Scientist: The site on this DUF4440 domain-containing protein from Alphaproteobacteria is largely helical, with small nonpolar side chains beside long charged ones. How does a nanobody cover the greasy parts while satisfying the polar groups? I number each chain sequentially, without an antibody scheme.

Target: MSVDIRPAILEMEQRRCAAMLSNDTRMLEQLLDTRLRFHHATGAVDDKPAYLTKMAAGRIAYVSISWTEEVVTELGKDAAVLTGRMATNVRVDGTEKHLDNRVCEVWSAQSGTWQLVVFQSTPVIQA

Starting nanobody: EVQLVESGGGLVQPGRSLTLSCAASGFTIRNNYLGWYRQAPGKQRELVAAIGEETTYYADSVKGRFTISRDNAKNSIYLQMNSLRPEDTALYYCAAVNLFGGKEYWGQGTQVTVSS

Colleague: All structures and binding outcomes here are computed predictions, not measurements. At the start, the binder's CDR2 loop hydrogen-bonds to target E11, framework residues cover the target's N-terminal stretch, and CDR3 reaches target M12 and the loop around T113.

Scientist: What about the binder mutations E53Y and F100Y together?

Colleague: E53 makes a backbone hydrogen bond with target E11 and lies against R15, while F100 rests on target Q30 and L31. Predicted binding is far weaker, and the mutant cannot be placed reliably. Either tyrosine could be responsible.

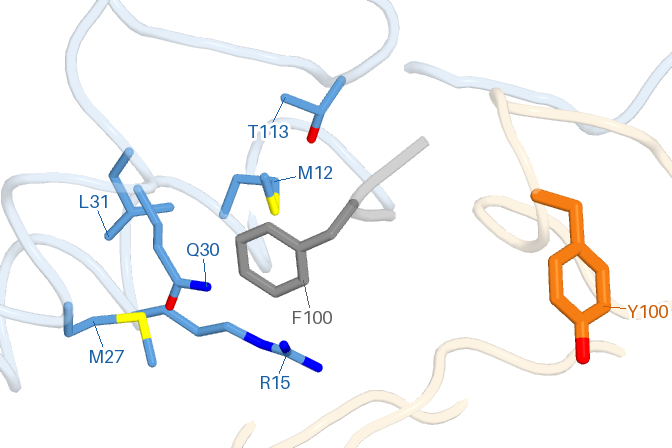
F100Y, overlaid on the earlier pose near target M12, Q30 and L31, with the old side chain gray, the new one orange and target residues blue. In every panel, a dashed line is a polar contact in that particular model; the description keeps to bonds found in a majority of the models.

Scientist: And E53M with E104D?

Colleague: E53 has those same contacts, and E104 touches target S2 and V3, hydrogen-bonding to the V3 backbone. Computed binding drops sharply, leaving no dependable pose. A shorter aspartate may fail to reach that backbone, but losing the glutamate beside target R15 could matter as much.

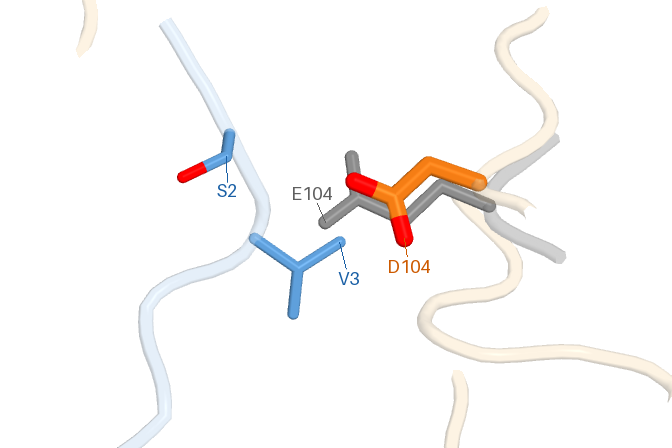
E104D, overlaid on the earlier pose beside target S2 and V3.

Scientist: What does Y57M do alone?

Colleague: Y57, in CDR2, lies against target P7. The mutation is expected to hurt. The mutant's position is uncertain, though a flexible methionine plausibly covers proline less well than a flat ring does.

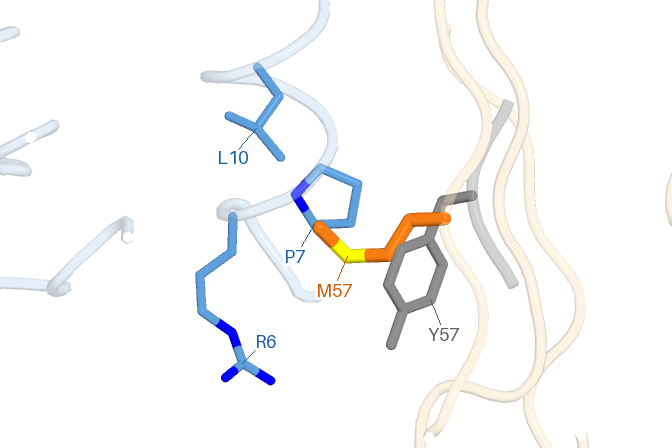
Y57M beside target R6, P7 and L10.

Scientist: How about Y33V, in CDR1?

Colleague: Y33 meets target P7, A8 and E11. Predicted binding is far stronger, making this the best design so far. Valine keeps those partners. Elsewhere, binder A50 now meets target P7, Y57 hydrogen-bonds to target R6, and R30 gains a backbone hydrogen bond with target R15, although F100 leaves target Q30. The smaller side chain probably lets neighboring residues settle against the helix.

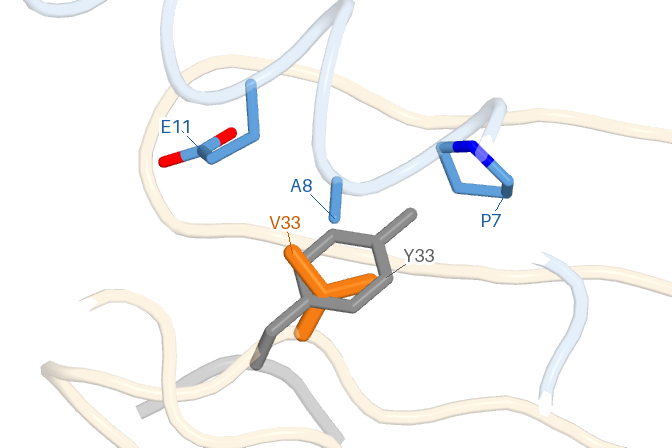
Y33V against target P7, A8 and E11.

Scientist: With V33 kept, what about N31S and F100N?

Colleague: N31 only grazes target R15, and F100 now sits against target M12. The predicted effect is negative. S31 gains a backbone hydrogen bond with R15, while N100 just brushes target G112 and T113. Lost nonpolar contact with M12 may outweigh the new bond, though the two mutations are not separated.

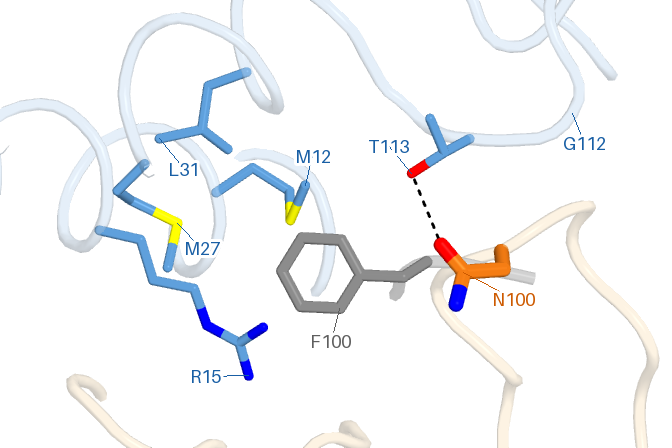
F100N near target M12, G112 and T113.

Scientist: And V33L?

Colleague: V33 contacts target P7, A8 and E11. Computed binding is about the same, so valine stays. Leucine keeps P7 and A8 but not E11, and binder Y57 loses its hydrogen bond to target R6. The position seems to tolerate a somewhat larger aliphatic group.

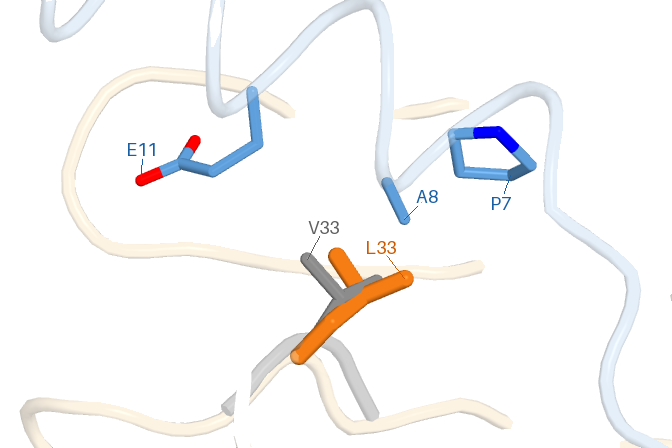
V33L against target P7, A8 and E11.

Scientist: What happens with G52K?

Colleague: G52, in CDR2, makes only glancing contact with target E11. Lysine is expected to hurt greatly, and no reliable pose emerges. A positive charge near glutamate looks attractive, but there may be no room for it, or the loop may need glycine's backbone freedom.

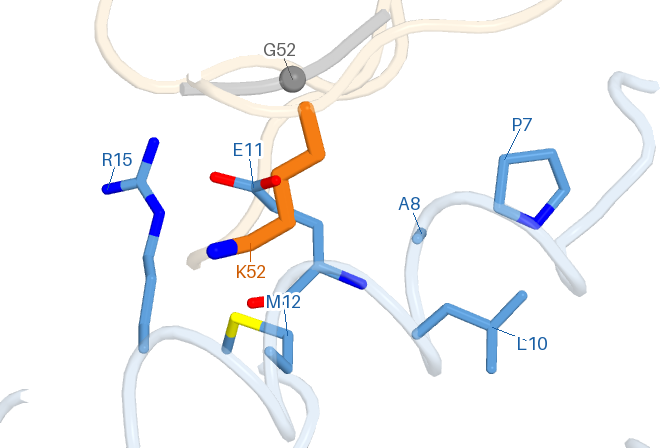
G52K, overlaid on the earlier pose near target P7, E11 and R15.

Scientist: What of T55D with L99Y?

Colleague: T55 hydrogen-bonds to target E11 through both backbone and side chain, and touches Q14. L99 lies among target A8, M12 and R15. Predicted binding is much weaker, with no trustworthy placement. Aspartate could repel E11 and tyrosine could crowd the leucine's niche, and either might suffice.

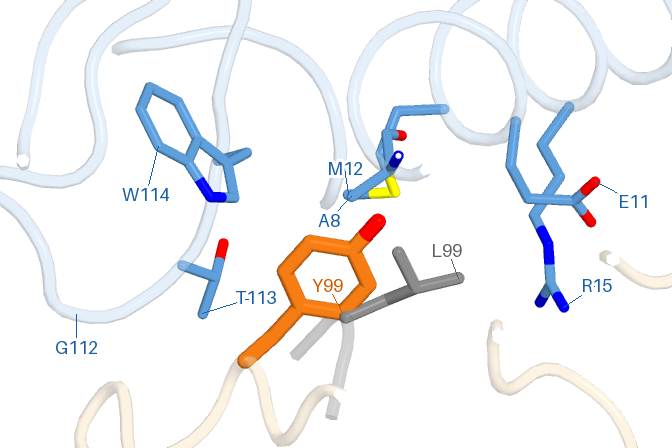
L99Y, overlaid on the earlier pose near target A8, M12 and R15.

Scientist: And Y57A?

Colleague: In the best design so far, Y57 covers target P7 and hydrogen-bonds to R6. Computed binding goes down steeply. The complex is too uncertain to read contacts from, but alanine presumably leaves the proline uncovered. Together with the methionine mutant, this suggests the ring matters.

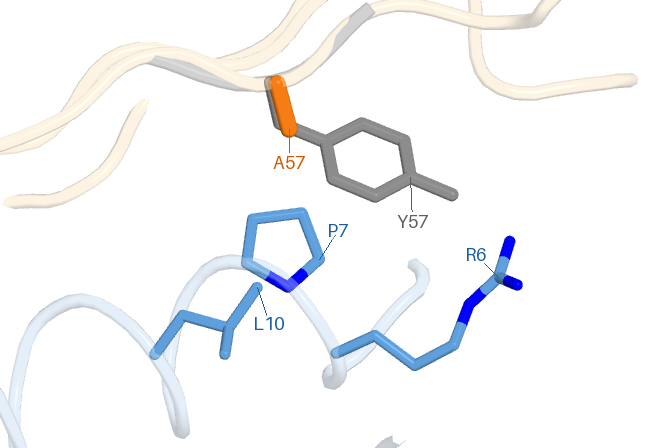
Y57A, overlaid on the earlier pose beside target R6, P7 and L10.

Scientist: How does A50V fare?

Colleague: A50 also touches target P7. The predicted effect is strongly negative, and the binder has no well-defined position. Alanine probably fills the available space already, so valine's branches would push the helix away.

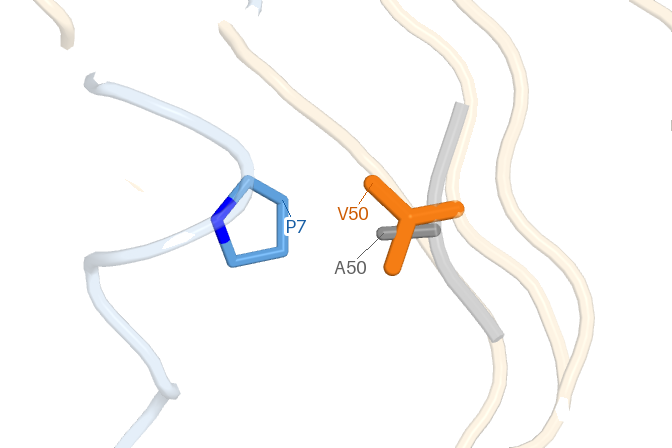
A50V beside target P7.

Scientist: What about R30N and G102L together?

Colleague: R30 has its backbone hydrogen bond with target R15, and G102, in CDR3, only skims target G112. The pair is expected to help, and both mutations join the best design so far. N30 keeps the backbone bond, while L102 spreads over target A109, G112, T113 and W114. Binder E53 also comes near the like-charged target E11. The leucine's added contact is a plausible cause of the gain, but R30N may contribute too.

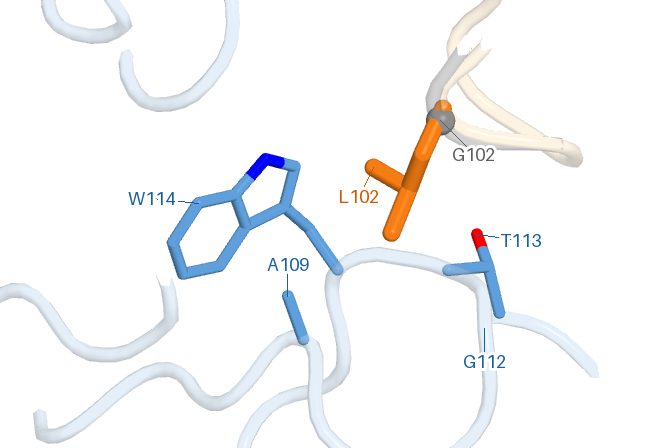
G102L beside target A109, G112, T113 and W114.

Scientist: And next door, G101T?

Colleague: G101 has just a faint contact with target G112. Computed binding goes up, so T101 is carried forward. Threonine touches G112 just as lightly. Binder E53 is no longer close to target E11, while F100 loses target M12 and L102 loses target A109. Eased repulsion or a stiffer loop might help, but the contacts do not clearly explain the gain.

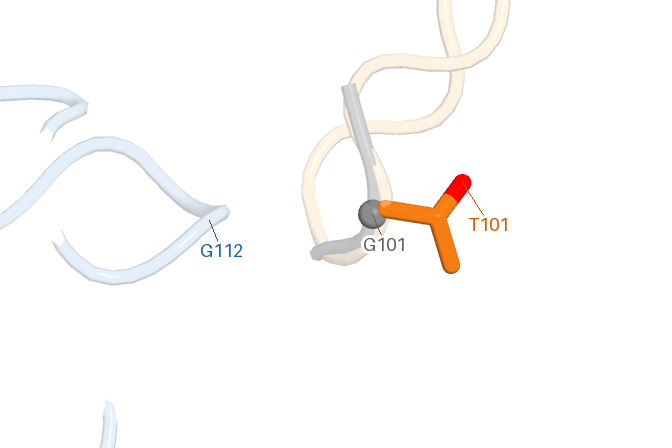
G101T beside target G112.

Scientist: What do E54R and T101I do?

Colleague: E54 makes a backbone hydrogen bond with target E11 and rests against E11 and Q14, while T101 brushes target G112. Predicted binding is essentially unchanged, and neither mutation is kept. R54 retains the backbone bond and lies along target Q14, R15 and A18, and I101 still hardly meets G112. Binder L102 gains contact with target W114, but E53 again nears E11. The bond at 54 may matter more than the charge.

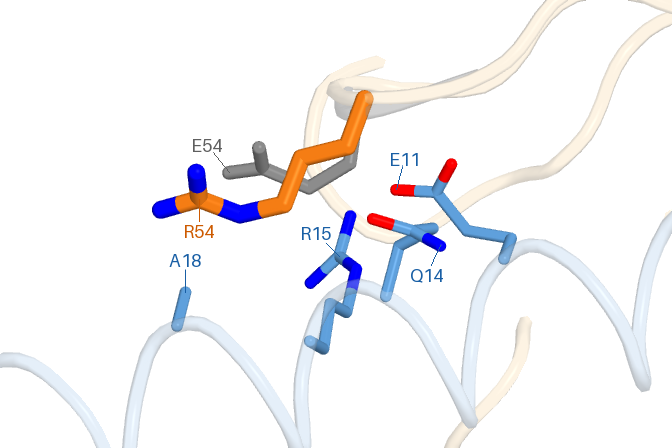
E54R near target E11, Q14, R15 and A18.

Scientist: What about V33A?

Colleague: V33 now lies against target P7 and E11. Predicted binding is weaker. Alanine merely grazes target A8, and binder Y57 loses contact with target L10, although L99 picks up E11. Alanine seems too small for a space that valine or leucine fills and tyrosine overfills.

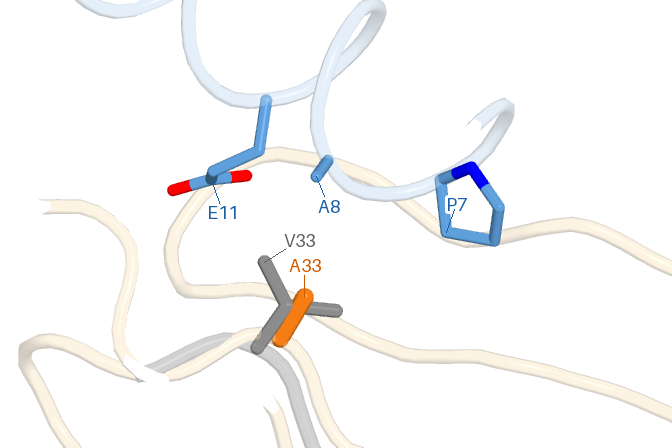
V33A near target P7, A8 and E11.

Scientist: And N31Y with A96I?

Colleague: Both sit at the margin, N31 lightly touching target R15 and A96 target V3. This pair is expected to hurt badly. Y31 gains a backbone hydrogen bond with R15, but binder N30 loses its own, and L99 loses contact with R15 too. I96 still scarcely reaches V3, while E53 approaches target E11 and L102 regains target A109. Added bulk at either position may disturb the loops around R15.

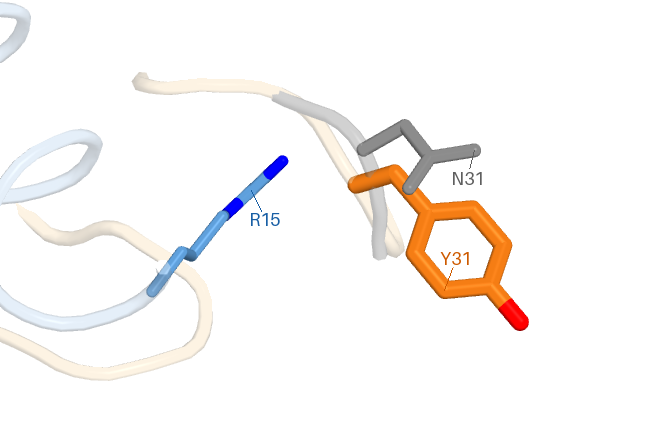
N31Y beside target R15.

Scientist: What does E54T do?

Colleague: E54 still has its backbone bond with target E11 and its contacts with E11 and Q14. The predicted effect is neutral, so glutamate stays. Threonine keeps the backbone bond and adds another hydrogen bond to E11, but gives up the close packing. Binder E53 nears E11, and Y57 loses target L10. These gains and losses may cancel.

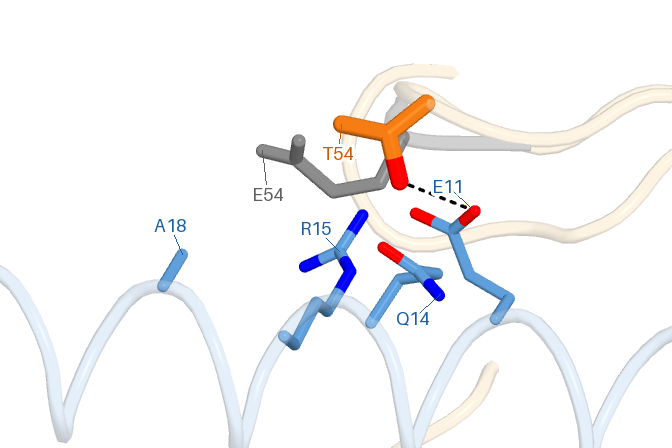
E54T near target E11, Q14, R15 and A18.

Scientist: And Y57F?

Colleague: Y57 hydrogen-bonds to target R6 and covers P7 and L10. Computed binding holds about level, and tyrosine is retained. Phenylalanine lacks the hydrogen bond but lies against all three residues. Since methionine and alanine both do worse, the aromatic ring appears to matter more than the hydroxyl.

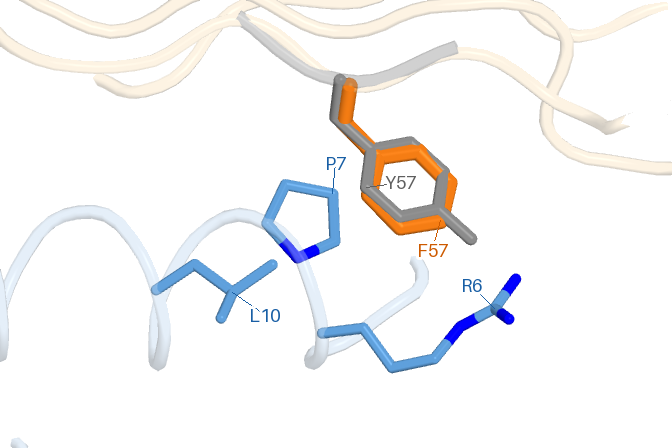
Y57F beside target R6, P7 and L10.

Scientist: Which design ranks best overall?

Colleague: The one carrying R30N, Y33V, G101T and G102L. Its predicted binding is far stronger than the starting design's, and its interface is modelled with confidence.

Final nanobody: EVQLVESGGGLVQPGRSLTLSCAASGFTINNNVLGWYRQAPGKQRELVAAIGEETTYYADSVKGRFTISRDNAKNSIYLQMNSLRPEDTALYYCAAVNLFTLKEYWGQGTQVTVSS

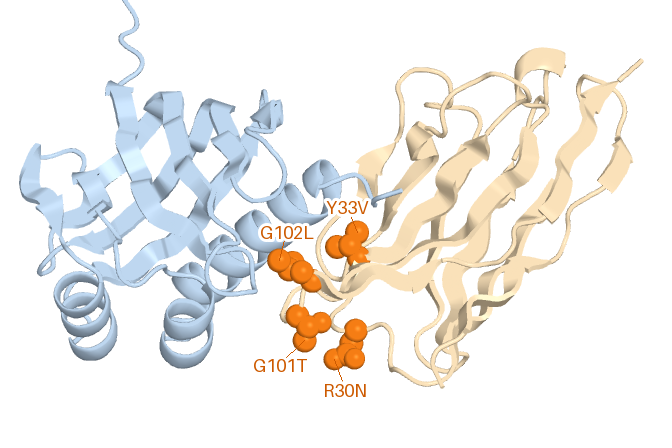
The whole final complex, with the target pale blue, the binder pale orange and side chains that differ from the start as orange spheres.

Scientist: So what does this target want from a binder?

Colleague: The predictions favor a closely sized nonpolar surface around target P7: a medium aliphatic side chain at binder position 33, alanine at 50 and an aromatic ring at 57. Target E11 is held by backbone hydrogen bonds from binder residues 53 to 55 and by the T55 side chain. Glycine is favored over lysine at 52, whereas 54 accepts varied polar side chains. In the final model, binder E53 also forms a salt bridge with target R15.

In CDR3, the favored design has leucine at 99 against target A8, M12 and R15, threonine at 101, and leucine at 102 against target G112 and T113, though L102 is only assessed alongside N30. Binder Y37, R45, L47, V97, E104 and W106 cover the target's N-terminal stretch, but no mutant isolates their roles.

The predictions argue against tyrosine or alanine at 33, extra bulk at 50 or 52, and removing the ring at 57. Paired mutations also suggest caution about replacing E53, T55, L99, F100 or E104, or enlarging N31 and A96, without showing which member of each pair carries the cost.